A broad hydrophobic patch with charged and polar groups around its edge poses a double problem: a binder must cover the greasy surface without depriving those groups of partners. Such was the site on a DUF5064 domain-containing protein from Pseudomonadales, the target of a helical minibinder of 82 residues. All structures and outcomes here were computed, and none came from an assay.

Target sequence: MFKPGRLSRVHFPHGCSRQHFACDIEYSVHNDPDSGQVLQVSMRGEVDGKPFSEEFELHRDIAYNVFSRVARIAVRHGLCLPGGPVLHGRADYDAMFADIRNKLSLTADEPLPW

Starting binder: SSEYYQKVRFVARFALLFFLDQGVTEDAQRRVIRFLEEFVEEWVQDPKLRRLAERFIRRLKASPPEEATELFFEFIEELRQQ

Predicted complex (target, then binder):
């Protein structure tokens, strides 16, 4: 489920011994006049009961490169393509990537190359 | 340095998320392995980090899909300790 500034994923695989995963991705952009834009990302959740928590800070140049590469390579290898139960997940990832691009553009004078 | 390791950790976490969204199948695992191989080939230049990632990919290839999640957790933790 996508909302501006966050993406929540929950999966209950049918017929699998693993019962679920849950992941909440929260992100924001802030602009430092001295060092530029920073994308903050937190990923929190669990996989089959095992918790995880990650925090990332990506400067604008790195954020552009990483998100562009992740999206493009994932599509190339069918990780975000329509073709099964992942269709709903794709729309959410596309919305998140577009929201990040928009946030980076709104806090910067020049458009993103992405 | 820490930015290179943070970048790879970030990509690995997304790769795991994509894998789980696909339903933890052999097909999903193959696609995620190809994703990781391309990312490493094109974008990982640091020799130590490249060797760590290639070792992780070899472990994924040798494992059934139900064991892949633990390998991801181990790899991500290994990157944090660099």
């Amino acid at each position: 489920m996508f909302k501006p500034g966050r993406l929540s994923r929950v999966h209950f695989p049918h017929g699998c011994s693993r019962q679920h995963f849950a992941c909440d991705i929260e992100y924001s952009v802030h602009n430092d006049p001295d060092s530029g834009q920073v994308l903050q990302v937190s990923m929190r959740g669990e996989v089959d009961g095992k918790p995880f928590s990650e925090e990332f800070e990506l400067h604008r140049d790195i954020a552009y490169n990483v998100f562009s590469r992740v999206a493009r390579i994932a599509v190339r290898h069918g990780l975000c393509l329509p073709g099964g139960p992942v269709l709903h997940g794709r729309a959410d990832y596309d919305a998140m990537f577009a929201d990040i691009r928009n946030k980076l553009s709104l806090t910067a004078d020049e458009p993103l190359p992405w | 340095s820490s930015e290179y390791y943070q970048k790879v950790r970030f990509v690995a976490r997304f790769a795991l998320l994509f894998f789980l969204d696909q339903g933890v199948t052999e097909d999903a695992q193959r696609r995620v392995i190809r994703f990781l191989e391309e990312f490493v080939e094109e974008w990982v230049q640091d020799p130590k980090l490249r060797r760590l990632a290639e070792r992780f990919i070899r472990r994924l290839k040798a494992s059934p899909p139900e064991e892949a999640t633990e390998l991801f957790f181990e790899f991500i933790e290994e990157l944090r300790q660099q």

Each mutant was made from the running best, initially the starting design, and compared with it. Mutated residues always belonged to the binder, and the residues they touched to the target.

The first mutation was Asp21 to Glu, in helix 1. The aspartate formed a salt bridge with the target's Arg9, lay against Phe21 and Tyr93, and hydrogen-bonded to that tyrosine. After the mutation, the binder was predicted to bind more tightly. Glutamate kept all those interactions and also reached Leu87 and His88. Its extra methylene probably let it cover more surface while the carboxylate still met its polar partners. This mutant became the running best.

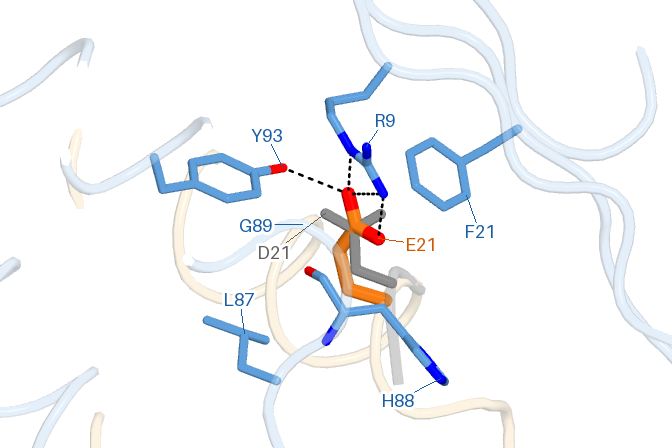
Asp21 to Glu, with the old side chain in gray, the new one in orange, and target residues Arg9, Phe21, Leu87, His88, Gly89 and Tyr93 in blue. These views use one predicted model apiece and draw its polar contacts as dashes; the text goes by what most predictions agree on, which may be fewer bonds.

Val24 to Ile came together with Glu38 to Met. The valine, in a loop, touched the target's Gln19, while the glutamate, in helix 2, lay against Ile73 and paired with Arg76. Predicted affinity showed no departure from the running best. Isoleucine still touched Gln19, and methionine exchanged the glutamate's partners for His77. The salt bridge to Arg76 therefore seemed dispensable, but neither mutation was kept.

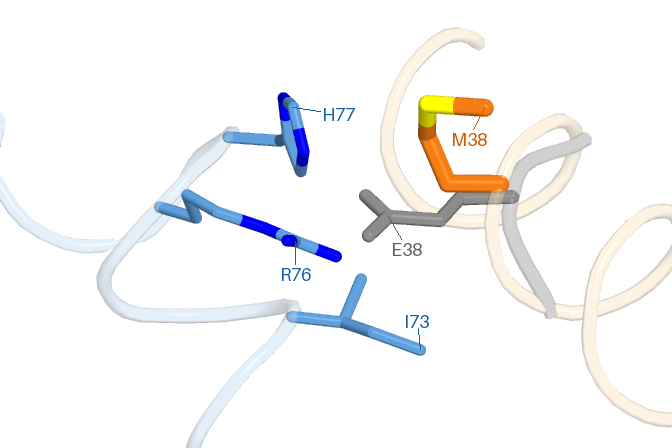
Glu38 to Met, beside the target's Ile73, Arg76 and His77.

Another mutant combined Thr25 to Glu, in the loop, with Ile76 to Asn, in helix 4. The threonine had no lasting contact with the target, and the isoleucine only grazed Glu54. Next to the running best, this variant was expected to bind about equally well. Glu25 found no steady partner, while Asn76 hydrogen-bonded to Glu54. Such a bond may bring little when it merely replaces bonds to water. The running best stood.

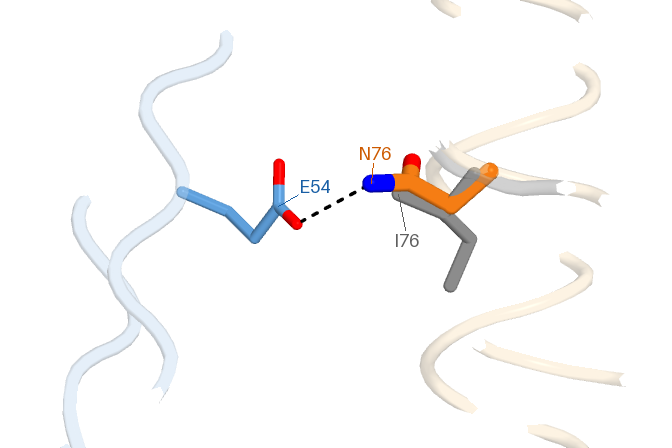
Ile76 to Asn, near the target's Glu54.

Glu21 to Asn was paired with Arg31 to Tyr. Glu21 held the salt bridge to the target's Arg9, and Arg31, in helix 2, hydrogen-bonded to the backbone of His77. The prediction: a far worse binder. Asparagine retained Phe21 and the bond to Tyr93 but lost Arg9, Leu87 and His88. Tyrosine rested against Ala74, His77 and Gly78 without the backbone bond. Losing the charge pair was a plausible cause, although either mutation could have contributed. Both were dropped.

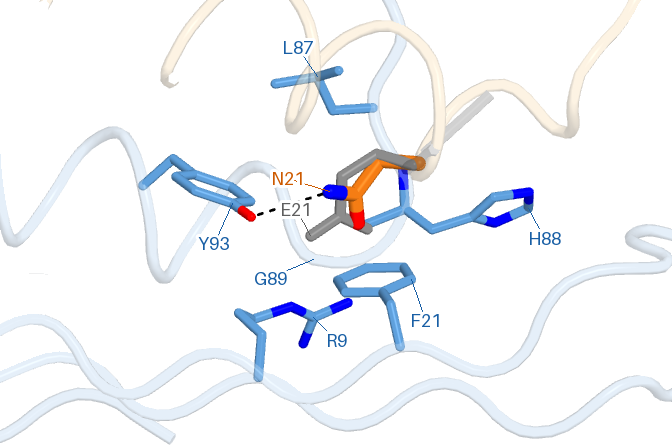
Glu21 to Asn, among the target's Arg9, Phe21, Leu87, His88 and Tyr93.

Next came the binder's own Arg9 to Trp, with Thr69 to Phe. The arginine, in helix 1, paired with the target's Glu54, bonded to the Glu55 backbone and leaned on Phe56. The threonine, in helix 4, bonded to Gln19 and touched Val47. As a consequence of these mutations, modelled binding worsened greatly. Trp9 lay against Glu54 and Phe56, and Phe69 against Gln19 and Val47, but the polar links were gone, as was the bond from the binder's Gln6 to the target's Glu57 backbone. Bulk apparently could not replace those interactions, though the share of each mutation was unresolved. Neither was retained.

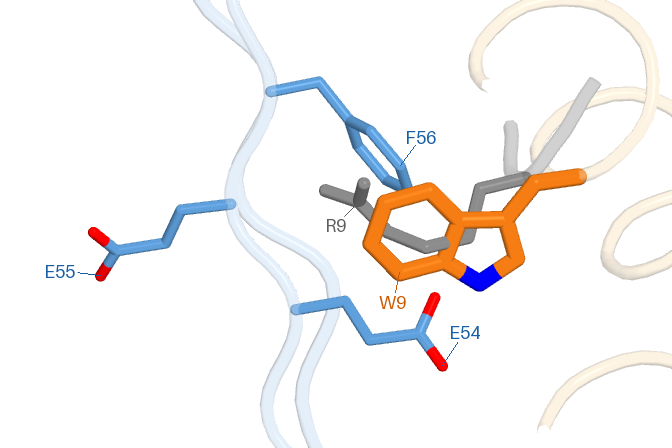
The binder's Arg9 to Trp, alongside the target's Glu54, Glu55 and Phe56.

Leu20 to Ser was tried with Phe35 to Tyr. From helix 1, the leucine touched the target's Gln19, Phe21 and Val47; from helix 2, the phenylalanine touched Val70 and Ile73. After both mutations, the binder was predicted to bind much as before. Serine kept only Phe21, and tyrosine sat against Ile73, Ala74 and Leu79. Either both positions were tolerant or their effects cancelled, and the running best was unchanged.

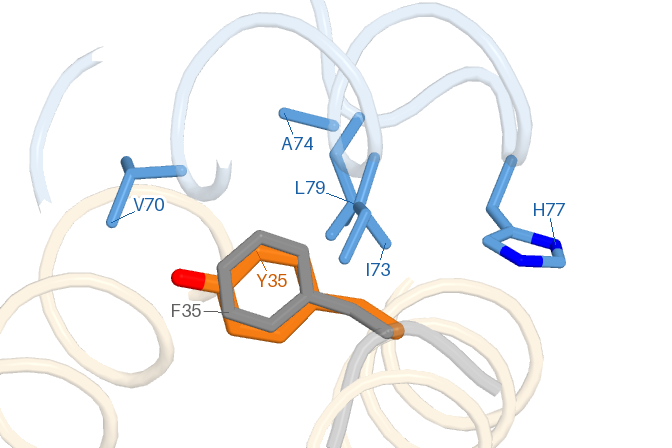
Phe35 to Tyr, with the target's Val70, Ile73, Ala74, His77 and Leu79.

Phe35 to Tyr appeared again, now with Glu21 to Asp. The phenylalanine lay on the target's Val70 and Ile73, and the glutamate spanned Arg9, Phe21, Leu87, His88 and Tyr93. Computed affinity declined from the running best. Tyr35 made the same contacts as in the previous mutant, while aspartate kept only the salt bridge to Arg9 and the bond to Tyr93. Read with the first mutant, this pointed to the shorter acid as the likely cause. The pair was set aside.

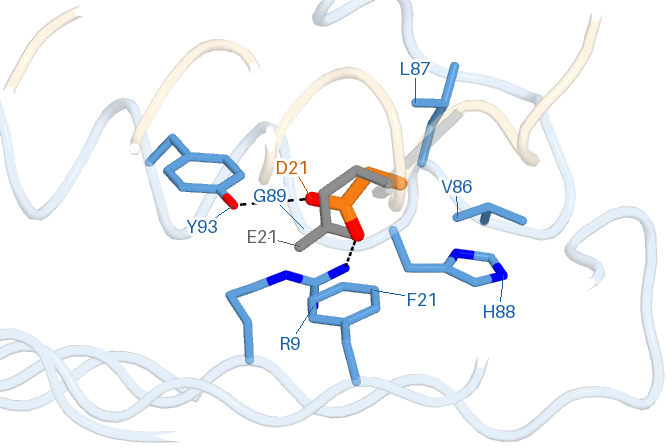
Glu21 to Asp, near the target's Arg9, Phe21, Leu87, His88 and Tyr93.

Phe14 to Glu accompanied Phe73 to Tyr. Phe14, in helix 1, nestled among the target's Ile25, Met43, Tyr93, Met96 and Phe97, and Phe73, in helix 4, covered Val47, Lys50 and Phe52. Next to the running best, this variant was predicted to bind far worse. Glu14 paired with the target's Arg9, bonded to Tyr93 and touched Val70, but abandoned the rest of the hydrophobic cluster. Tyr73 kept only Lys50. The new polar bonds probably could not repay the lost packing and the cost of putting a charge in greasy surroundings. Both mutations were discarded.

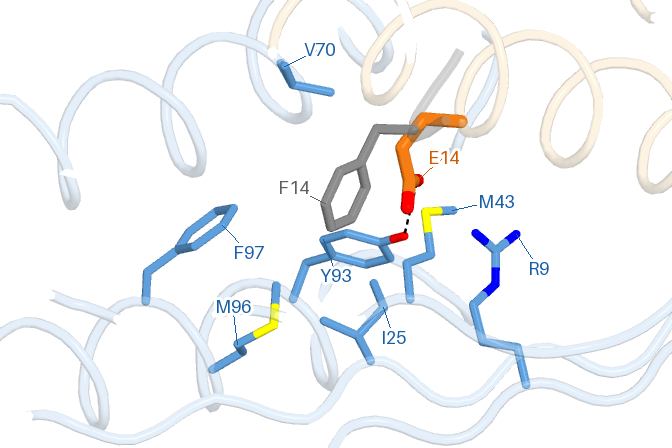
Phe14 to Glu, amid the target's Arg9, Ile25, Met43, Val70, Tyr93, Met96 and Phe97.

Arg13 to Phe was made alone. This helix 1 arginine lay along the target's Met43, Phe52 and Glu54, forming a salt bridge with the last. The computed result: no real change in binding. Phenylalanine covered the same residues without the charge, suggesting that a ring could stand in for the arginine and that this salt bridge was not essential. The mutation was not adopted.

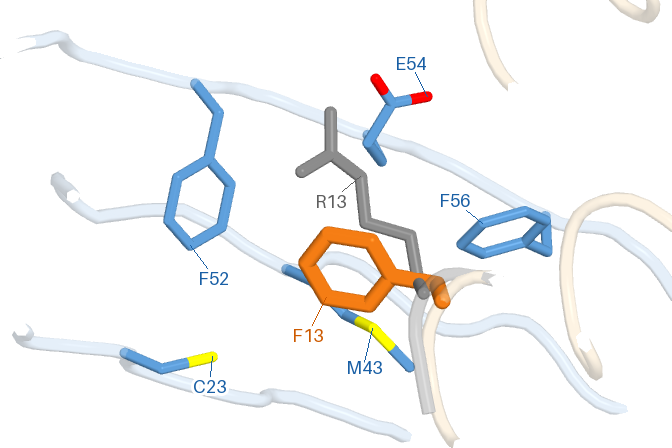
Arg13 to Phe, beside the target's Cys23, Met43, Phe52, Glu54 and Phe56.

Arg13 to Leu was then combined with Glu21 to Ile, replacing the partners of the target's Glu54 and Arg9, respectively. With these mutations, predicted binding worsened. Leucine touched Met43, Glu54 and Phe56, whereas isoleucine touched only Tyr93. Because position 13 had just tolerated losing its charge, position 21 was the likelier source of the decline, though leucine was never tested alone. The running best stayed in place.

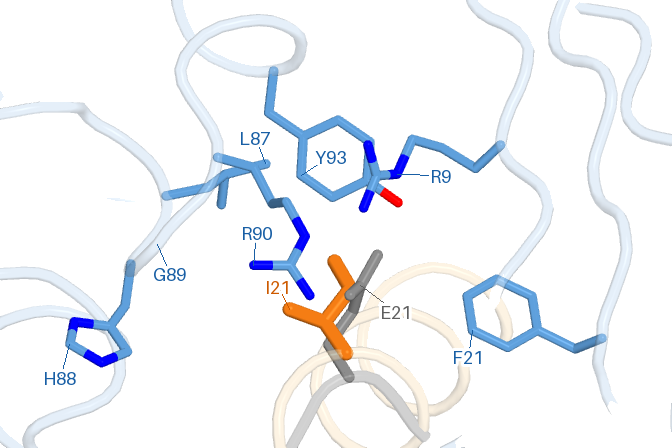
Glu21 to Ile, with the target's Arg9, Phe21, Leu87, His88 and Tyr93.

Leu17 to Tyr came with Arg31 to Tyr. The leucine, in helix 1, fitted against the target's Phe21, Cys23 and Met43, and the arginine bonded to the His77 backbone. After these mutations, the binder was expected to bind much more loosely. Tyr17 lost Phe21, while Tyr31 bonded to the Val70 backbone and touched Ile73, Ala74 and Leu79. The binder's Glu3 and Lys7 also lost contacts, so the larger rings may have unsettled helix 1. Both mutants containing Tyr31 had fared badly, but neither isolated it. This pair was rejected.

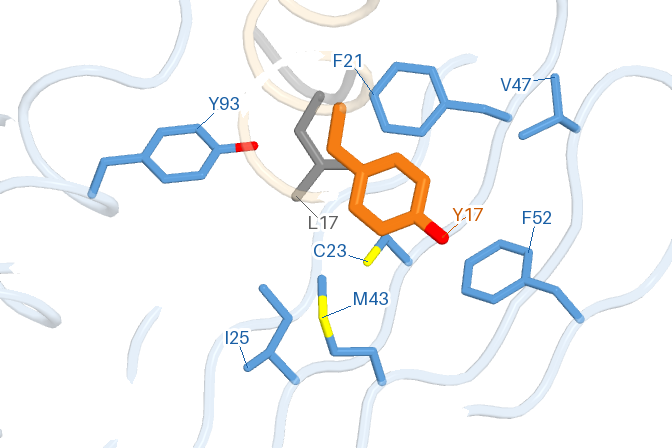
Leu17 to Tyr, among the target's Phe21, Cys23, Ile25, Met43 and Tyr93.

Glu21 to Trp, on its own, replaced the acid that engaged the target's Arg9 and Tyr93. Predicted affinity showed a steep decline from the running best. Tryptophan leaned on Arg9 and Phe21 but made neither the salt bridge nor the hydrogen bond, and farther along the helix the binder's Glu3 and Gln6 lost their bonds to the target's backbone. A large neutral ring seemed a poor match for this polar spot, and glutamate stayed.

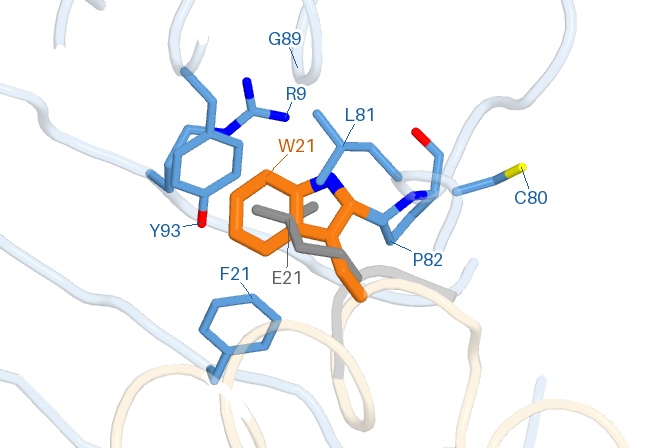
Glu21 to Trp, near the target's Arg9, Phe21, Cys80, Gly89 and Tyr93.

Phe10 to Leu and Arg13 to Tyr changed neighboring turns of helix 1. The phenylalanine touched the target's Val41, Phe56, Leu58, Val66 and Phe67, and the arginine touched Met43, Phe52 and Glu54. Next to the running best, this variant was predicted to bind better. Leucine kept just Phe56 and Phe67. Tyrosine retained the arginine's neighbors, added Phe56 and hydrogen-bonded to Glu54. It may have helped by offering both a ring and a polar tip, but neither mutation was isolated, and the contacts suggested no clear benefit from leucine. Both joined Glu21 in the new running best.

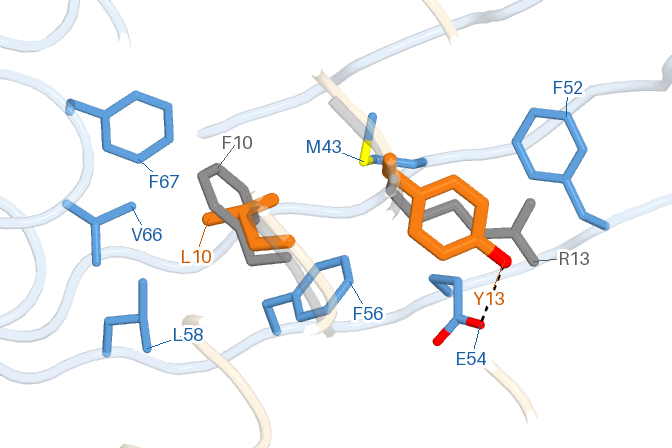
Phe10 to Leu and Arg13 to Tyr, with the target's Met43, Phe52, Glu54, Phe56, Leu58, Val66 and Phe67.

Glu38 to Trp followed. In the new running best, this glutamate touched the target's Ile73, paired with Arg76 and bonded to His77. With the mutation, modelled binding held. Tryptophan lay against Ile73 and His77 without either polar link. As with methionine earlier, nonpolar contact seemed an adequate substitute here, but it brought no gain and was not kept.

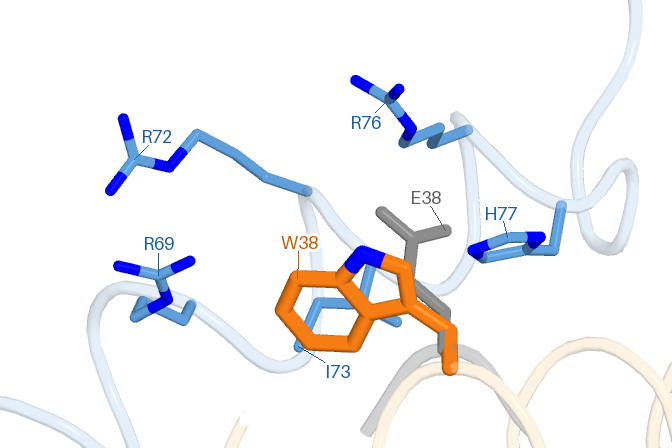
Glu38 to Trp, beside the target's Arg69, Arg72, Ile73, Arg76 and His77.

Arg34 to Gly removed a helix 2 side chain that rested on the target's His77. Afterward, the binder was predicted to bind as before. The glycine's backbone hydrogen-bonded to His77, and other contacts were undisturbed, so the arginine side chain probably contributed little. The running best remained as it was.

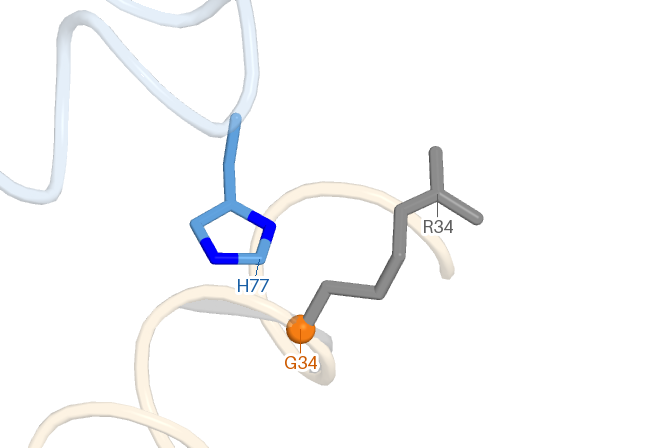
Arg34 to Gly, next to the target's His77.

Glu21 to Phe was joined by Glu38 to Asp. Glu21 engaged the target's Arg9, Phe21 and Tyr93, and Glu38 engaged Ile73, Arg76 and His77. Computed affinity fell below that of the running best. Asp38 preserved its salt bridge and hydrogen bond, whereas the new phenylalanine touched Arg9, His88 and Gly89 with no polar links. Given the tolerance of position 38, losing the acid at 21 was again the likelier cause. Neither mutation went forward.

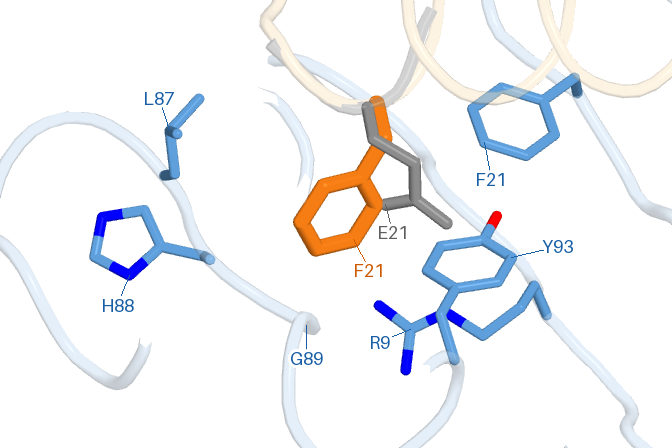
The binder's Glu21 to Phe, among the target's Arg9, Phe21, His88, Gly89 and Tyr93.

Leu10 to Gln altered the residue lying against the target's Phe56 and Phe67. Next to the running best, this variant was expected to bind worse. Glutamine touched the same rings, so the contacts alone did not explain the result. Its amide presumably gave up water without finding a hydrogen-bond partner in return. Leucine was retained.

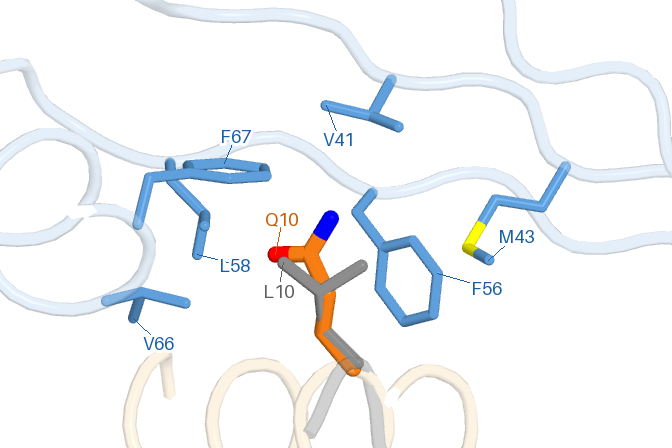
Leu10 to Gln, amid the target's Val41, Met43, Phe56, Leu58, Val66 and Phe67.

Glu3 to Ile changed the beginning of helix 1, where the glutamate touched the target's Leu58, His59 and Ile62 and bonded to both the backbone and side chain of His59. The prediction: essentially no change in binding. Isoleucine kept only Ile62, suggesting that the bonds at this end of the helix added little net benefit. The mutation was left out.

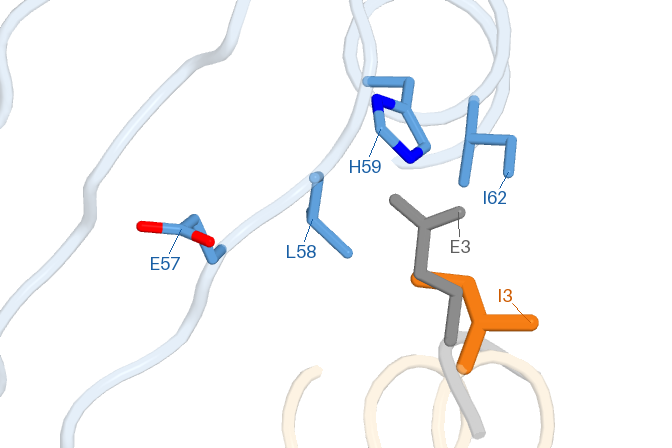
Glu3 to Ile, near the target's Glu57, Leu58, His59 and Ile62.

Gln81 to Glu added a charge at the end of helix 4, where the glutamine had no persistent partner on the target. With this mutation, predicted binding held steady. Glutamate found no partner either, probably because it lay too far from the interface, and it was not carried forward.

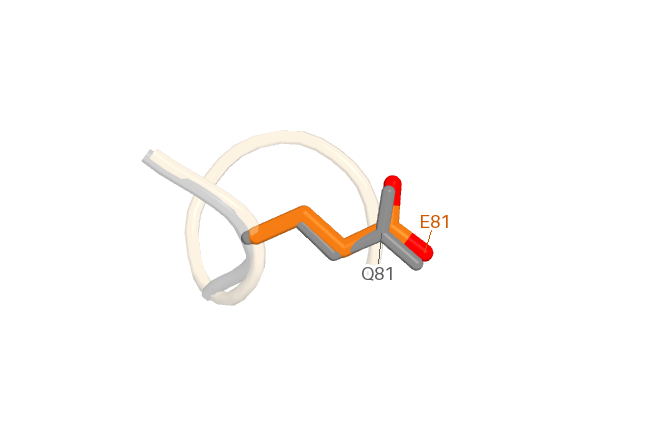
Gln81 to Glu, with no target residue near enough to be shown.

The best design overall carried Phe10 to Leu, Arg13 to Tyr and Asp21 to Glu. It was predicted to bind far better than the starting design, and its interface was modelled with confidence.

Final binder: SSEYYQKVRLVAYFALLFFLEQGVTEDAQRRVIRFLEEFVEEWVQDPKLRRLAERFIRRLKASPPEEATELFFEFIEELRQQ

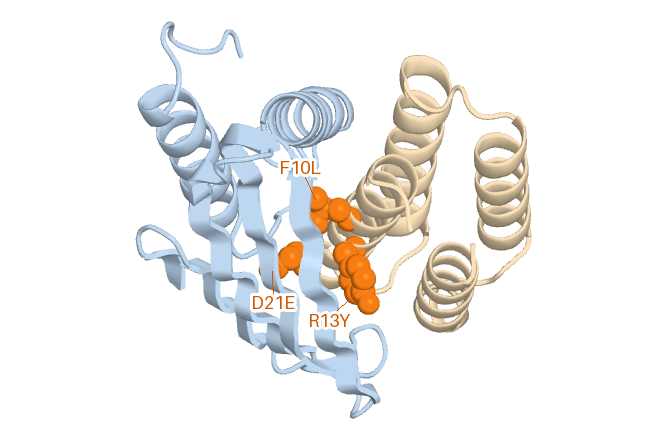
The whole final complex, with the target in pale blue, the binder in pale orange, and the side chains that differed from the start as orange spheres.

For this target, the predictions favored a hydrophobic face on helix 1, made of the binder's Leu10, Phe14, Leu17 and Phe18 and flanked by Phe35 and Phe73 from other helices. The clearest preference was for glutamate at position 21, charged to pair with the target's Arg9, able to bond to its Tyr93, and longer in reach than aspartate. Position 13 accepted an aromatic ring, and tyrosine there, bonding to the target's Glu54, was favored together with leucine at 10. The polar links from the binder's Arg9, Arg31 and Thr69 seemed worth preserving, although that evidence came only from double mutants.

The predictions disfavored a shorter or uncharged residue at binder position 21 and a polar amide at 10. Less certainly, they argued against a charge at 14 and against aromatic replacements at 9, 17, 31 and 69. The changes tried at 3, 24, 25, 34, 38, 76 and 81 offered no evident gain. What the predictions favored most was nonpolar side chains over the target's greasy center, with an acid long enough to meet the arginine and tyrosine at its edge.